# Fitting a minibinder to an arginine-rich site on a DNA repair methyltransferase

How do you grip a protein surface made largely of arginines, small polar side chains and exposed backbone? Water already suits these groups, so a binder has to offer something in return for displacing it. That is the problem posed by our site on the methylated-DNA--protein-cysteine methyltransferase from Coriobacteriales.

Here is the target: MMYSTYEPTLIAPLVLGSEDGTSLCACQFTSGRDAAKFCWDGAERSDQAPVFCQARSWLDRYFAGEAPDPTRLCLAPRGTTFQQAVWEALLTIPYGQTVTYGWVARRVSDMRGSRTSPRAVGGAVGANPIGIIVPCHRVVGADGSLTGFGGGIKAKVALLEHEGVALTGLTVPTRGTAL

And here is the starting minibinder, 94 residues long: SEEELEEAMDQFFEHIQNFLDEAEKYGLSRKEALRVLEKFEKFMNGEISEEEFFEYLDSVSPEASKFFRRLLEKYGEYRKKFRKEFKEFLRELQ

This is the structural model for those sequences.
Amino acid sequence: MMYSTYEPTLIAPLVLGSEDGTSLCACQFTSGRDAAKFCWDGAERSDQAPVFCQARSWLDRYFAGEAPDPTRLCLAPRGTTFQQAVWEALLTIPYGQTVTYGWVARRVSDMRGSRTSPRAVGGAVGANPIGIIVPCHRVVGADGSLTGFGGGIKAKVALLEHEGVALTGLTVPTRGTAL
Amino acid sequence: SEEELEEAMDQFFEHIQNFLDEAEKYGLSRKEALRVLEKFEKFMNGEISEEEFFEYLDSVSPEASKFFRRLLEKYGEYRKKFRKEFKEFLRELQ
């Protein structure tokens, strides 16, 4: 396992992970519950690995206000076949738009030919190892709720505002210090 | 906290969905895996005992038995809180 970092001004630093130096398996928030998602102790820091140079270039464009195509990166997230289907569905959410967990469940069901529960989708969205690039921040509750984001509510709001999403119909919970 | 309960619930149902989707790894068809889930619901509702559920499961799939034992080790304390959502989850799959 190799890693590097990316330090945007908009949100807390990100940790980039790769198993082979050519495909990205992690883009982890250092805020919220995701801060403990992977243990990087014993991983080799490799700032010059091609995968990390490519990921940082993609993130530079994203944070500059562009909508770079995430499929231009070689992504290899680890997960179950269900998780993989959910993350593939997330990649289809356009920049600057939000969808509900129900929408994702319907898309996964269409892709797989079998019914999928929105409740199960929530777990897979939260397990997304490649934040921002696989756009889990674009998924909201049916009531407009912004909860359930592993990078923390502040990061989710910041990313959505950065993309030009109107927040007027979305709700920010008033409970918990992670807000 | 309520946020911790919701997160545990999401993770619990993701595990159940994975069990169903990967049923062949347990030597089960999808239909057989759904029957296991219906039996698990009866256990969660108190209609059958933990012993009865695992006796059934050990006879059908020892690997599924291992899966449900781990699931209960992690989420068993939430069993009563998850009952209503589990019923709805099964309805959504049928």

All the structures and outcomes are computed, reflecting the predicted quality of the interface with no experiment behind them.

The binder starts with helices 1 and 4 against the target. Helix 1 runs past the target's Arg33, Arg119, Phe82 and Arg112, while helix 4 meets its Arg115, Ser117 and Arg119. Each step alters the best design so far, which we call the parent sequence, and is judged against it.

## Glu3 to Trp

We begin with Glu3 to Trp, near the start of helix 1, which leaves predicted binding about on par with the parent sequence. The glutamate has no steady partner, whereas the tryptophan lies against the target's Arg33 and Gly176. The binder's Gln17 also gains a hydrogen bond to the backbone of target Arg115. Added contact need not bring an advantage, and Glu3 stays.

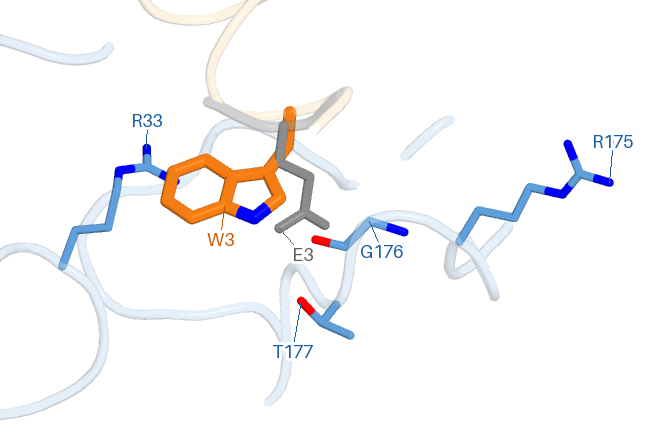
Glu3 to Trp, with the old side chain in gray, the new one in orange, and the target's Arg33, Arg175, Gly176 and Thr177 in blue. The close-ups each come from a single predicted structure, whose polar contacts are dashed; the description keeps to bonds found in a majority of the models.

## Asp10 to Asn and Leu20 to Ala

With Asp10 to Asn and Leu20 to Ala, both in helix 1, the binder is predicted to hold the target more firmly. Position 10 trades a salt bridge with target Arg119 for a hydrogen bond and still rests against target Gly122. Position 20 makes no steady contact either way.

Nearby, the binder's Gln17 gains contact with target Thr116 and a hydrogen bond to the Arg115 backbone, while the binder's Asn18 lets go of target Thr80. We cannot divide the credit between the substitutions, and both enter the parent sequence.

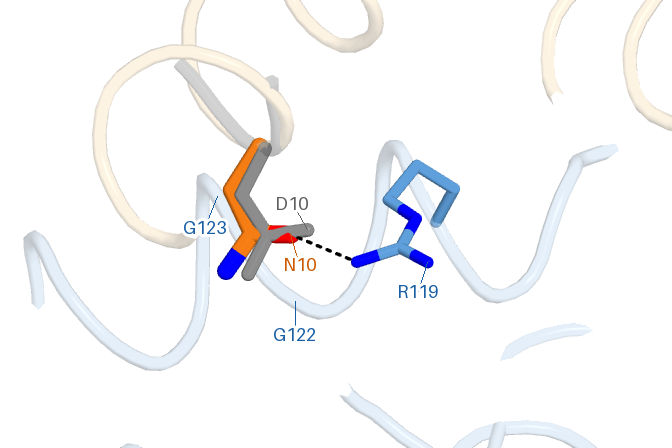
Asp10 to Asn, beside the target's Arg119, Gly122 and Gly123.

## Gln17 to Tyr and Arg30 to Lys

Gln17 to Tyr in helix 1, together with Arg30 to Lys in helix 2, appears to have essentially no effect on modelled binding. Tyrosine keeps the contacts with the target's Phe82, Thr116 and Ala120, but loses glutamine's hydrogen bonds to the backbone of Arg115 and Ser117. Position 30 gives up a glancing touch on target Ser114 and Arg115. Perhaps the ring's broader surface offsets the missing bonds, though a paired change cannot tell us. Neither is kept.

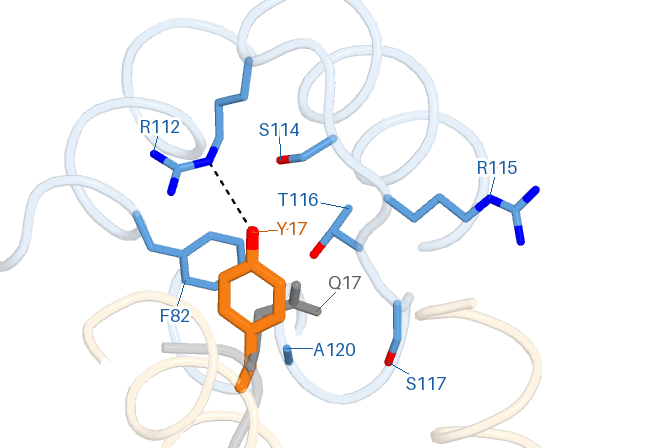
Gln17 to Tyr, among target residues including Phe82, Arg115, Thr116, Ser117 and Ala120.

## Glu63 to Pro

The Glu63 to Pro variant is expected to bind about as tightly as the parent sequence. Neither residue has a steady contact with the target. Proline usually disrupts a helix, but this position lies at the beginning of helix 4, where it may be easier to accommodate. We continue with Glu63.

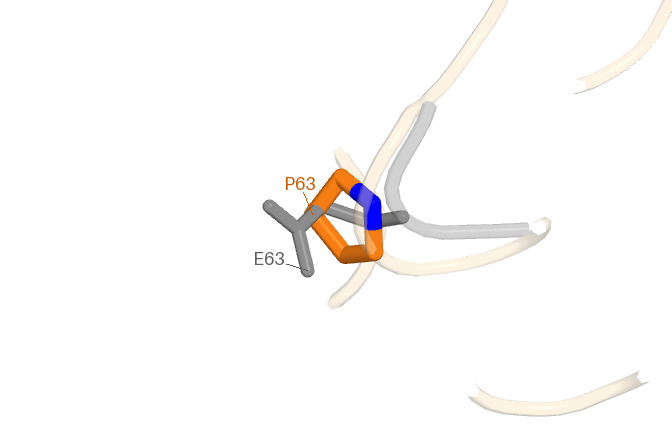
Glu63 to Pro, with no target residue close enough to draw.

## Arg79 to Lys

What Arg79 to Lys does, basically, is leave predicted binding as it is. This step exchanges one long, positive side chain for another in helix 4, and neither engages the target. The parent sequence keeps its arginine.

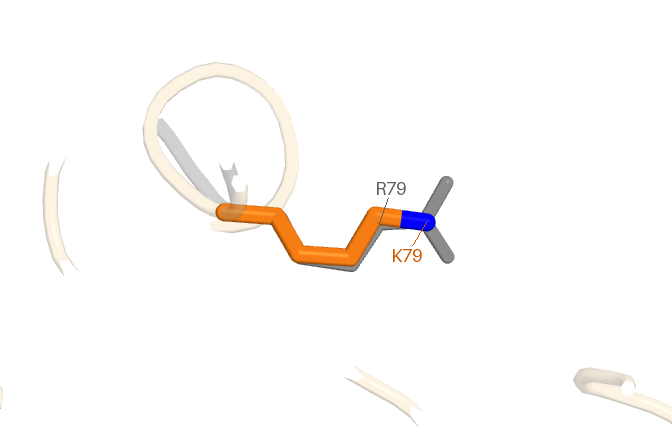
Arg79 to Lys, too far from the target for any of its residues to appear.

## Glu14 to Gln

Glu14 to Gln, in helix 1, makes the binder far inferior to the parent sequence in predicted binding. The glutamate nestles among the target's Phe82, Gln83, Gly123 and Ala124, and forms a hydrogen bond with Gln83. With glutamine, the binder cannot be placed on the target reliably, so we have no new contacts to interpret. The side chains are nearly the same size, which suggests that charge or hydrogen bonding matters here. Glu14 stays.

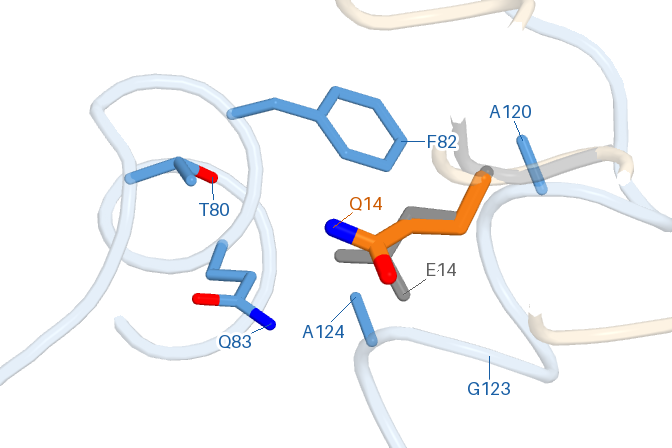
Glu14 to Gln, with the target's Thr80, Phe82, Gln83, Ala120, Gly123 and Ala124.

## Phe40 to Met

With Phe40 to Met, in helix 2, the modelled hold on the target becomes firmer. Neither side chain makes a steady contact across the interface, so the contacts do not explain the gain. A flexible methionine might let the binder's helices settle differently, but that is conjecture. Met40 joins the parent sequence.

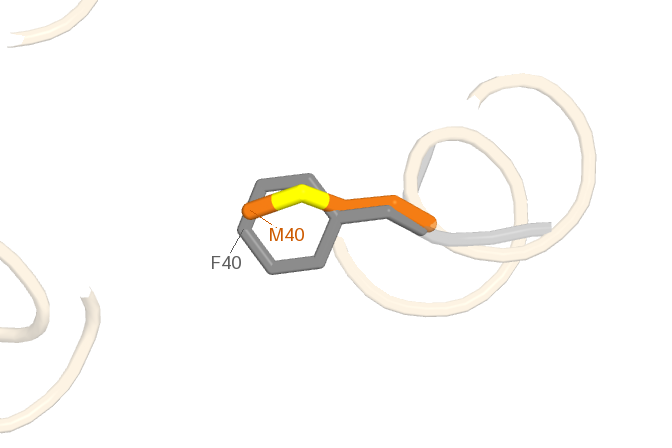
Phe40 to Met, with no target residue near enough to show.

## Pro62 to Lys

Pro62 to Lys appears to impair computed binding. This position, at the beginning of helix 4, has no lasting target contact before or after, so again the interface offers no explanation. Proline's restricted backbone may help set the local shape of the binder. We keep Pro62.

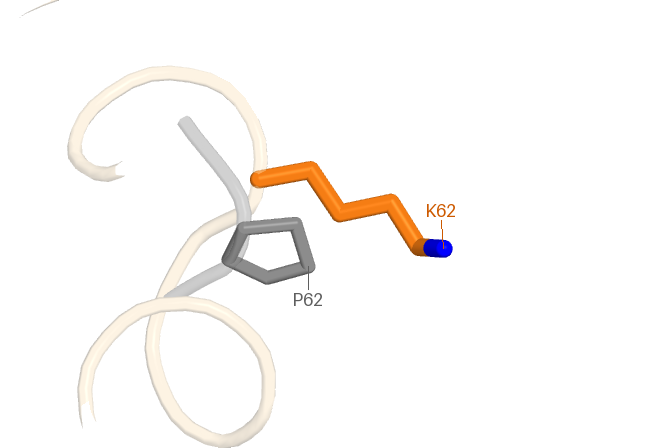
Pro62 to Lys, with the target too distant to be drawn.

## Glu7 to Asp and Glu92 to Lys

The variant carrying Glu7 to Asp and Glu92 to Lys is predicted to bind far less tightly than the parent sequence. In helix 1, the shorter aspartate preserves both the packing and the salt bridge with target Arg33. In helix 4, lysine lies against the target's Ser117 and Pro118, but Glu92's hydrogen bond to Ser117 and its backbone hydrogen bond with Arg115 are gone. The binder's Glu85 gains some packing against target Arg119.

Lost bonds and a positive charge near arginines make Lys92 the natural suspect, although this step does not isolate it. Both substitutions are dropped.

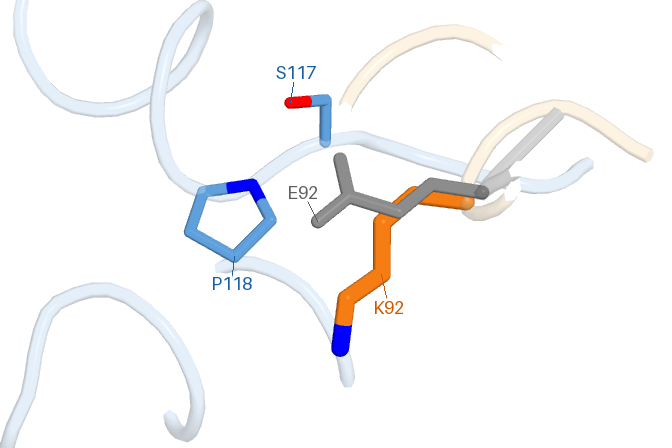
Glu92 to Lys, next to the target's Ser117 and Pro118.

## Glu6 to Ser

What Glu6 to Ser does is sharply reduce predicted binding. From helix 1, the glutamate forms a salt bridge with target Arg119, whereas the short, neutral serine finds no steady partner. The binder also loses the hydrogen bond from Asn10 to that arginine, and Glu92's backbone hydrogen bond with target Arg115. A new salt bridge between binder Glu2 and target Arg175 apparently cannot compensate. Glu6 is retained.

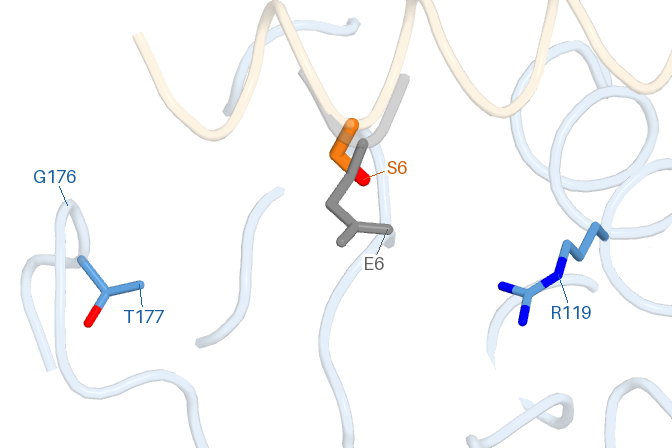
Glu6 to Ser, near the target's Arg119, Gly176 and Thr177.

## Asp21 to Asn

In terms of computed binding, Asp21 to Asn makes the binder far inferior to the parent sequence. Farther along helix 1, this aspartate forms a salt bridge with target Arg112 and a hydrogen bond with target Ser114. Asparagine keeps neither, and the binder sits differently on the target. The charge plausibly anchors this end of the helix. Notice that the same exchange is part of a predicted gain at position 10, so its effect seems to depend on the surroundings. Asp21 stays.

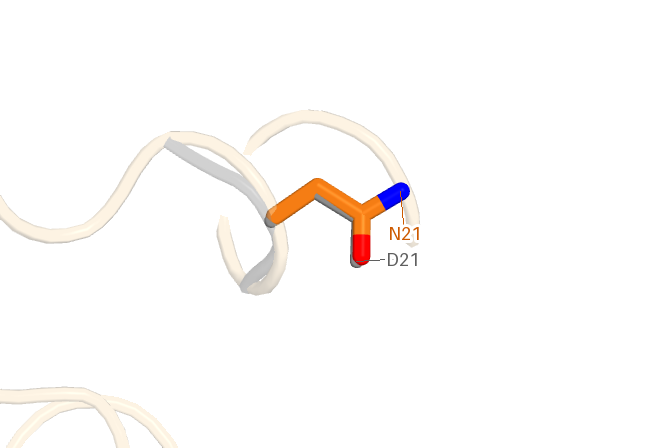
Asp21 to Asn, with the old binder laid onto the new pose and no target residue close enough to draw.

## Phe13 to Arg

With Phe13 to Arg, in helix 1, the binder is expected to hold the target less firmly. The phenylalanine ring lies against target Arg119. Its replacement has no steady contact, and the binder shifts to another placement. An aromatic face is a good neighbour for arginine, whereas another positive charge is probably repelled here. We keep Phe13.

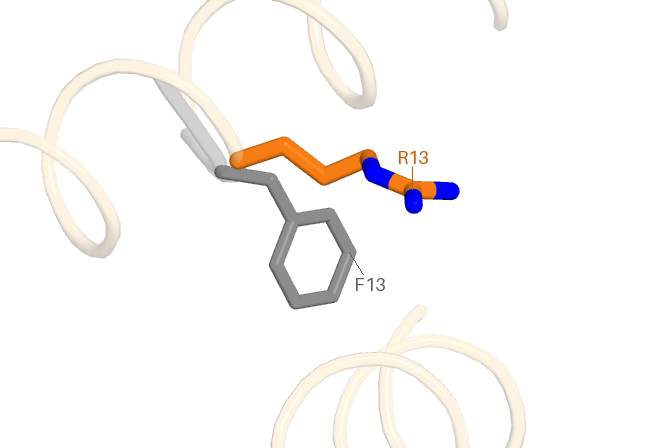
Phe13 to Arg, with the old binder superimposed on the new pose and no target residue within drawing range.

## Glu14 to Gln, alongside Met40

Glu14 to Gln returns, now in a parent sequence containing Met40, and appears to impair predicted binding. This time we have contacts to read. Glutamine keeps the hydrogen bond to target Gln83, but bonds to the target backbone at Gly123 instead of Ala124. The binder's Gln11 gains a bond to that same glycine, and its Asn18 picks up target Thr80 and Phe82.

Why are these additions not enough? One inference is that a charged carboxylate, accepting hydrogen bonds at both oxygens, suits this niche better than an amide. Glu14 remains.

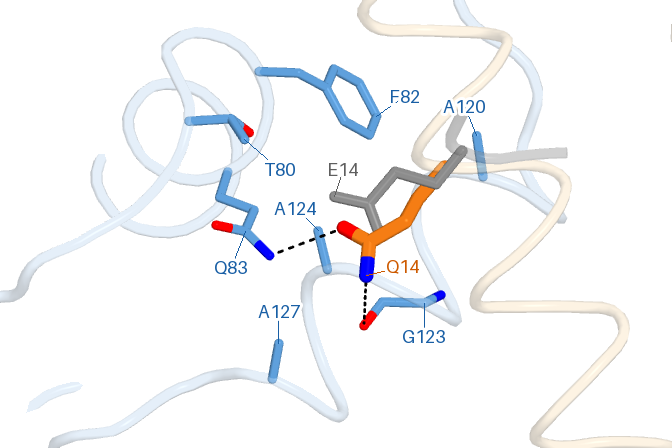
Glu14 to Gln, among target residues including Phe82, Gln83, Gly123 and Ala124.

## Phe13 to Val and Glu92 to Trp

The variant with Phe13 to Val and Glu92 to Trp is computed to bind far less tightly than the parent sequence. Valine still touches target Arg119 and adds Ala120. Tryptophan retains the backbone hydrogen bond with target Arg115 and spreads over Thr116, Ser117 and Pro118, but, like lysine, loses the hydrogen bond to Ser117.

Elsewhere, the binder's Asn10, Glu14 and Gln17 each lose an interaction, while its Glu2 and Asn18 find new partners. Either substitution could be responsible, and neither goes forward.

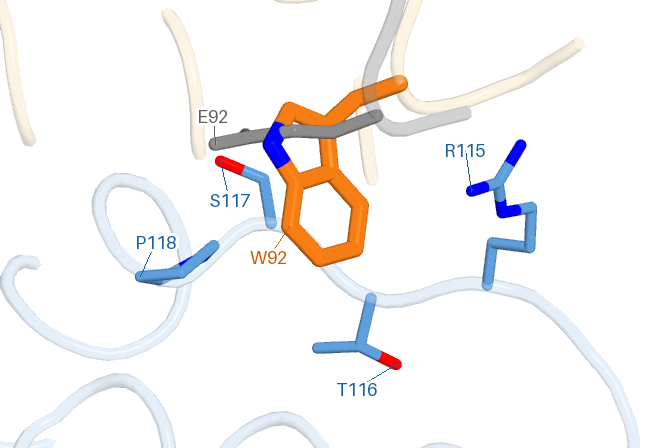
Glu92 to Trp, beside the target's Arg115, Thr116, Ser117 and Pro118.

## Asn10 to Gly and Glu14 to Met

What Asn10 to Gly and Glu14 to Met do together is greatly reduce modelled binding. Glycine loses the hydrogen bond to target Arg119 and only grazes Tyr101, Pro118 and Gly122. Methionine leaves the niche by target Gln83 and Ala124 to meet Tyr101, Gly122 and Gly148, with the whole binder repositioned. Removing these polar groups probably costs helix 1 its alignment on the target, and glycine may also loosen the helix. We cannot separate the effects, and the parent sequence stands.

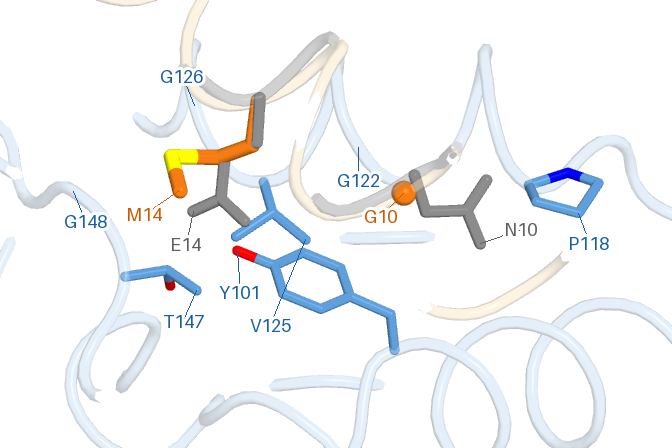
Glu14 to Met and Asn10 to Gly, with the old binder laid onto the new pose near target residues including Tyr101, Pro118, Gly122 and Gly148.

## Ile16 to Leu

Ile16 to Leu, in helix 1, makes the binder superior to the parent sequence in predicted binding. Neither residue contacts the target steadily, but new packing appears elsewhere: the binder's Glu14, Glu85 and Leu93 settle against the target's Ala120, Arg119 and Ser117, respectively. Leucine generally suits a helix better than isoleucine, which branches next to the backbone, so the benefit may come through the binder's own shape. Leu16 is carried forward.

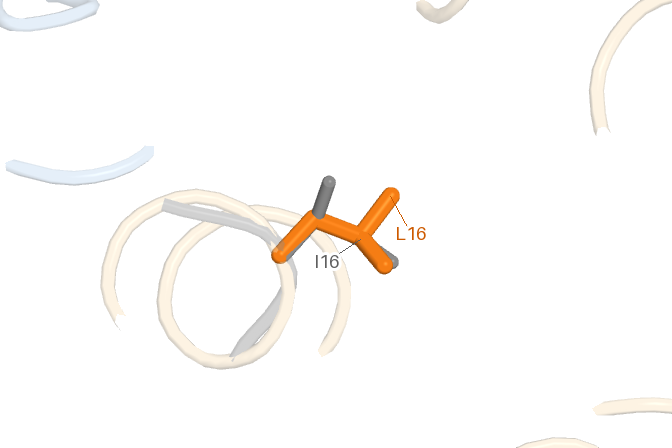
Ile16 to Leu, with no target residue near enough to appear.

## Glu6 to Leu

With Glu6 to Leu, the binder is predicted to hold the target less firmly. The salt bridge to target Arg119 disappears, and leucine merely brushes the target's Thr147 and Gly148. That arginine loses its contacts with the binder's Met9 and Asn10 and gains others with Glu88 and Glu92 on helix 4. Binder Glu14 also slips off target Ala120.

Serine and leucine thus both cost the salt bridge and the Asn10 hydrogen bond, suggesting that Glu6 helps orient the arginine along helix 1. The glutamate stays.

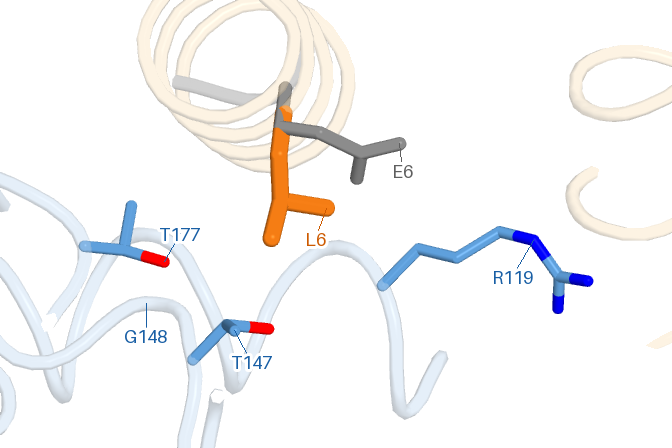
Glu6 to Leu, with the target's Arg119, Thr147, Gly148 and Thr177.

## The design with Asn10, Leu16, Ala20 and Met40

The best design overall combines Asp10 to Asn, Ile16 to Leu, Leu20 to Ala and Phe40 to Met. Its predicted binding is far better than that of the starting design, and its interface is modelled with confidence.

Here is its sequence: SEEELEEAMNQFFEHLQNFADEAEKYGLSRKEALRVLEKMEKFMNGEISEEEFFEYLDSVSPEASKFFRRLLEKYGEYRKKFRKEFKEFLRELQ

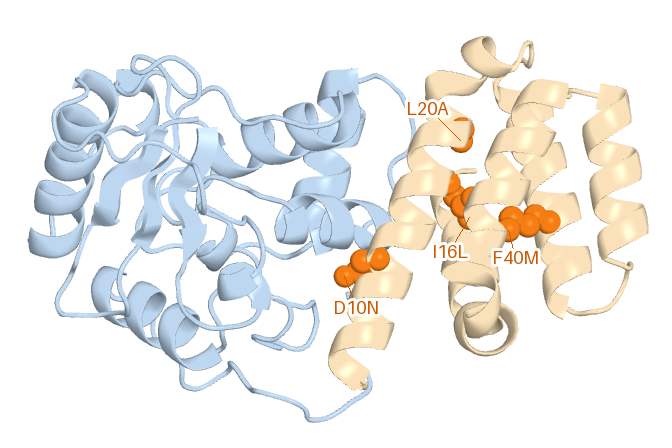
The whole final complex, with the target in pale blue, the binder in pale orange, and the side chains that differ from the start as orange spheres.

So what does this target want? The predictions favor precisely placed acids along binder helix 1: Glu6 for target Arg119, Glu14 for target Gln83 and the Ala124 backbone, and Asp21 for target Arg112. Around Arg119, the favored binder also supplies a hydrogen-bonding amide at position 10 and nonpolar surface from Met9 and Phe13. Its Glu7 pairs with target Arg33, and its Gln17 covers target Phe82, a job tyrosine may also manage.

On helix 4, Glu85 offers Arg119 another acid, while Phe89, Glu92 and Leu93 gather around target Ser117. Glutamate looks the safer choice at 92, although its replacements come only in paired steps. Away from direct contact, the predictions favor Leu16, Met40 and Pro62, so supporting positions deserve attention too.

They argue against neutralizing the acids at 6, 14 and 21, against putting a positive charge at 13, and against assuming that a bulkier side chain with more contact makes a better binder.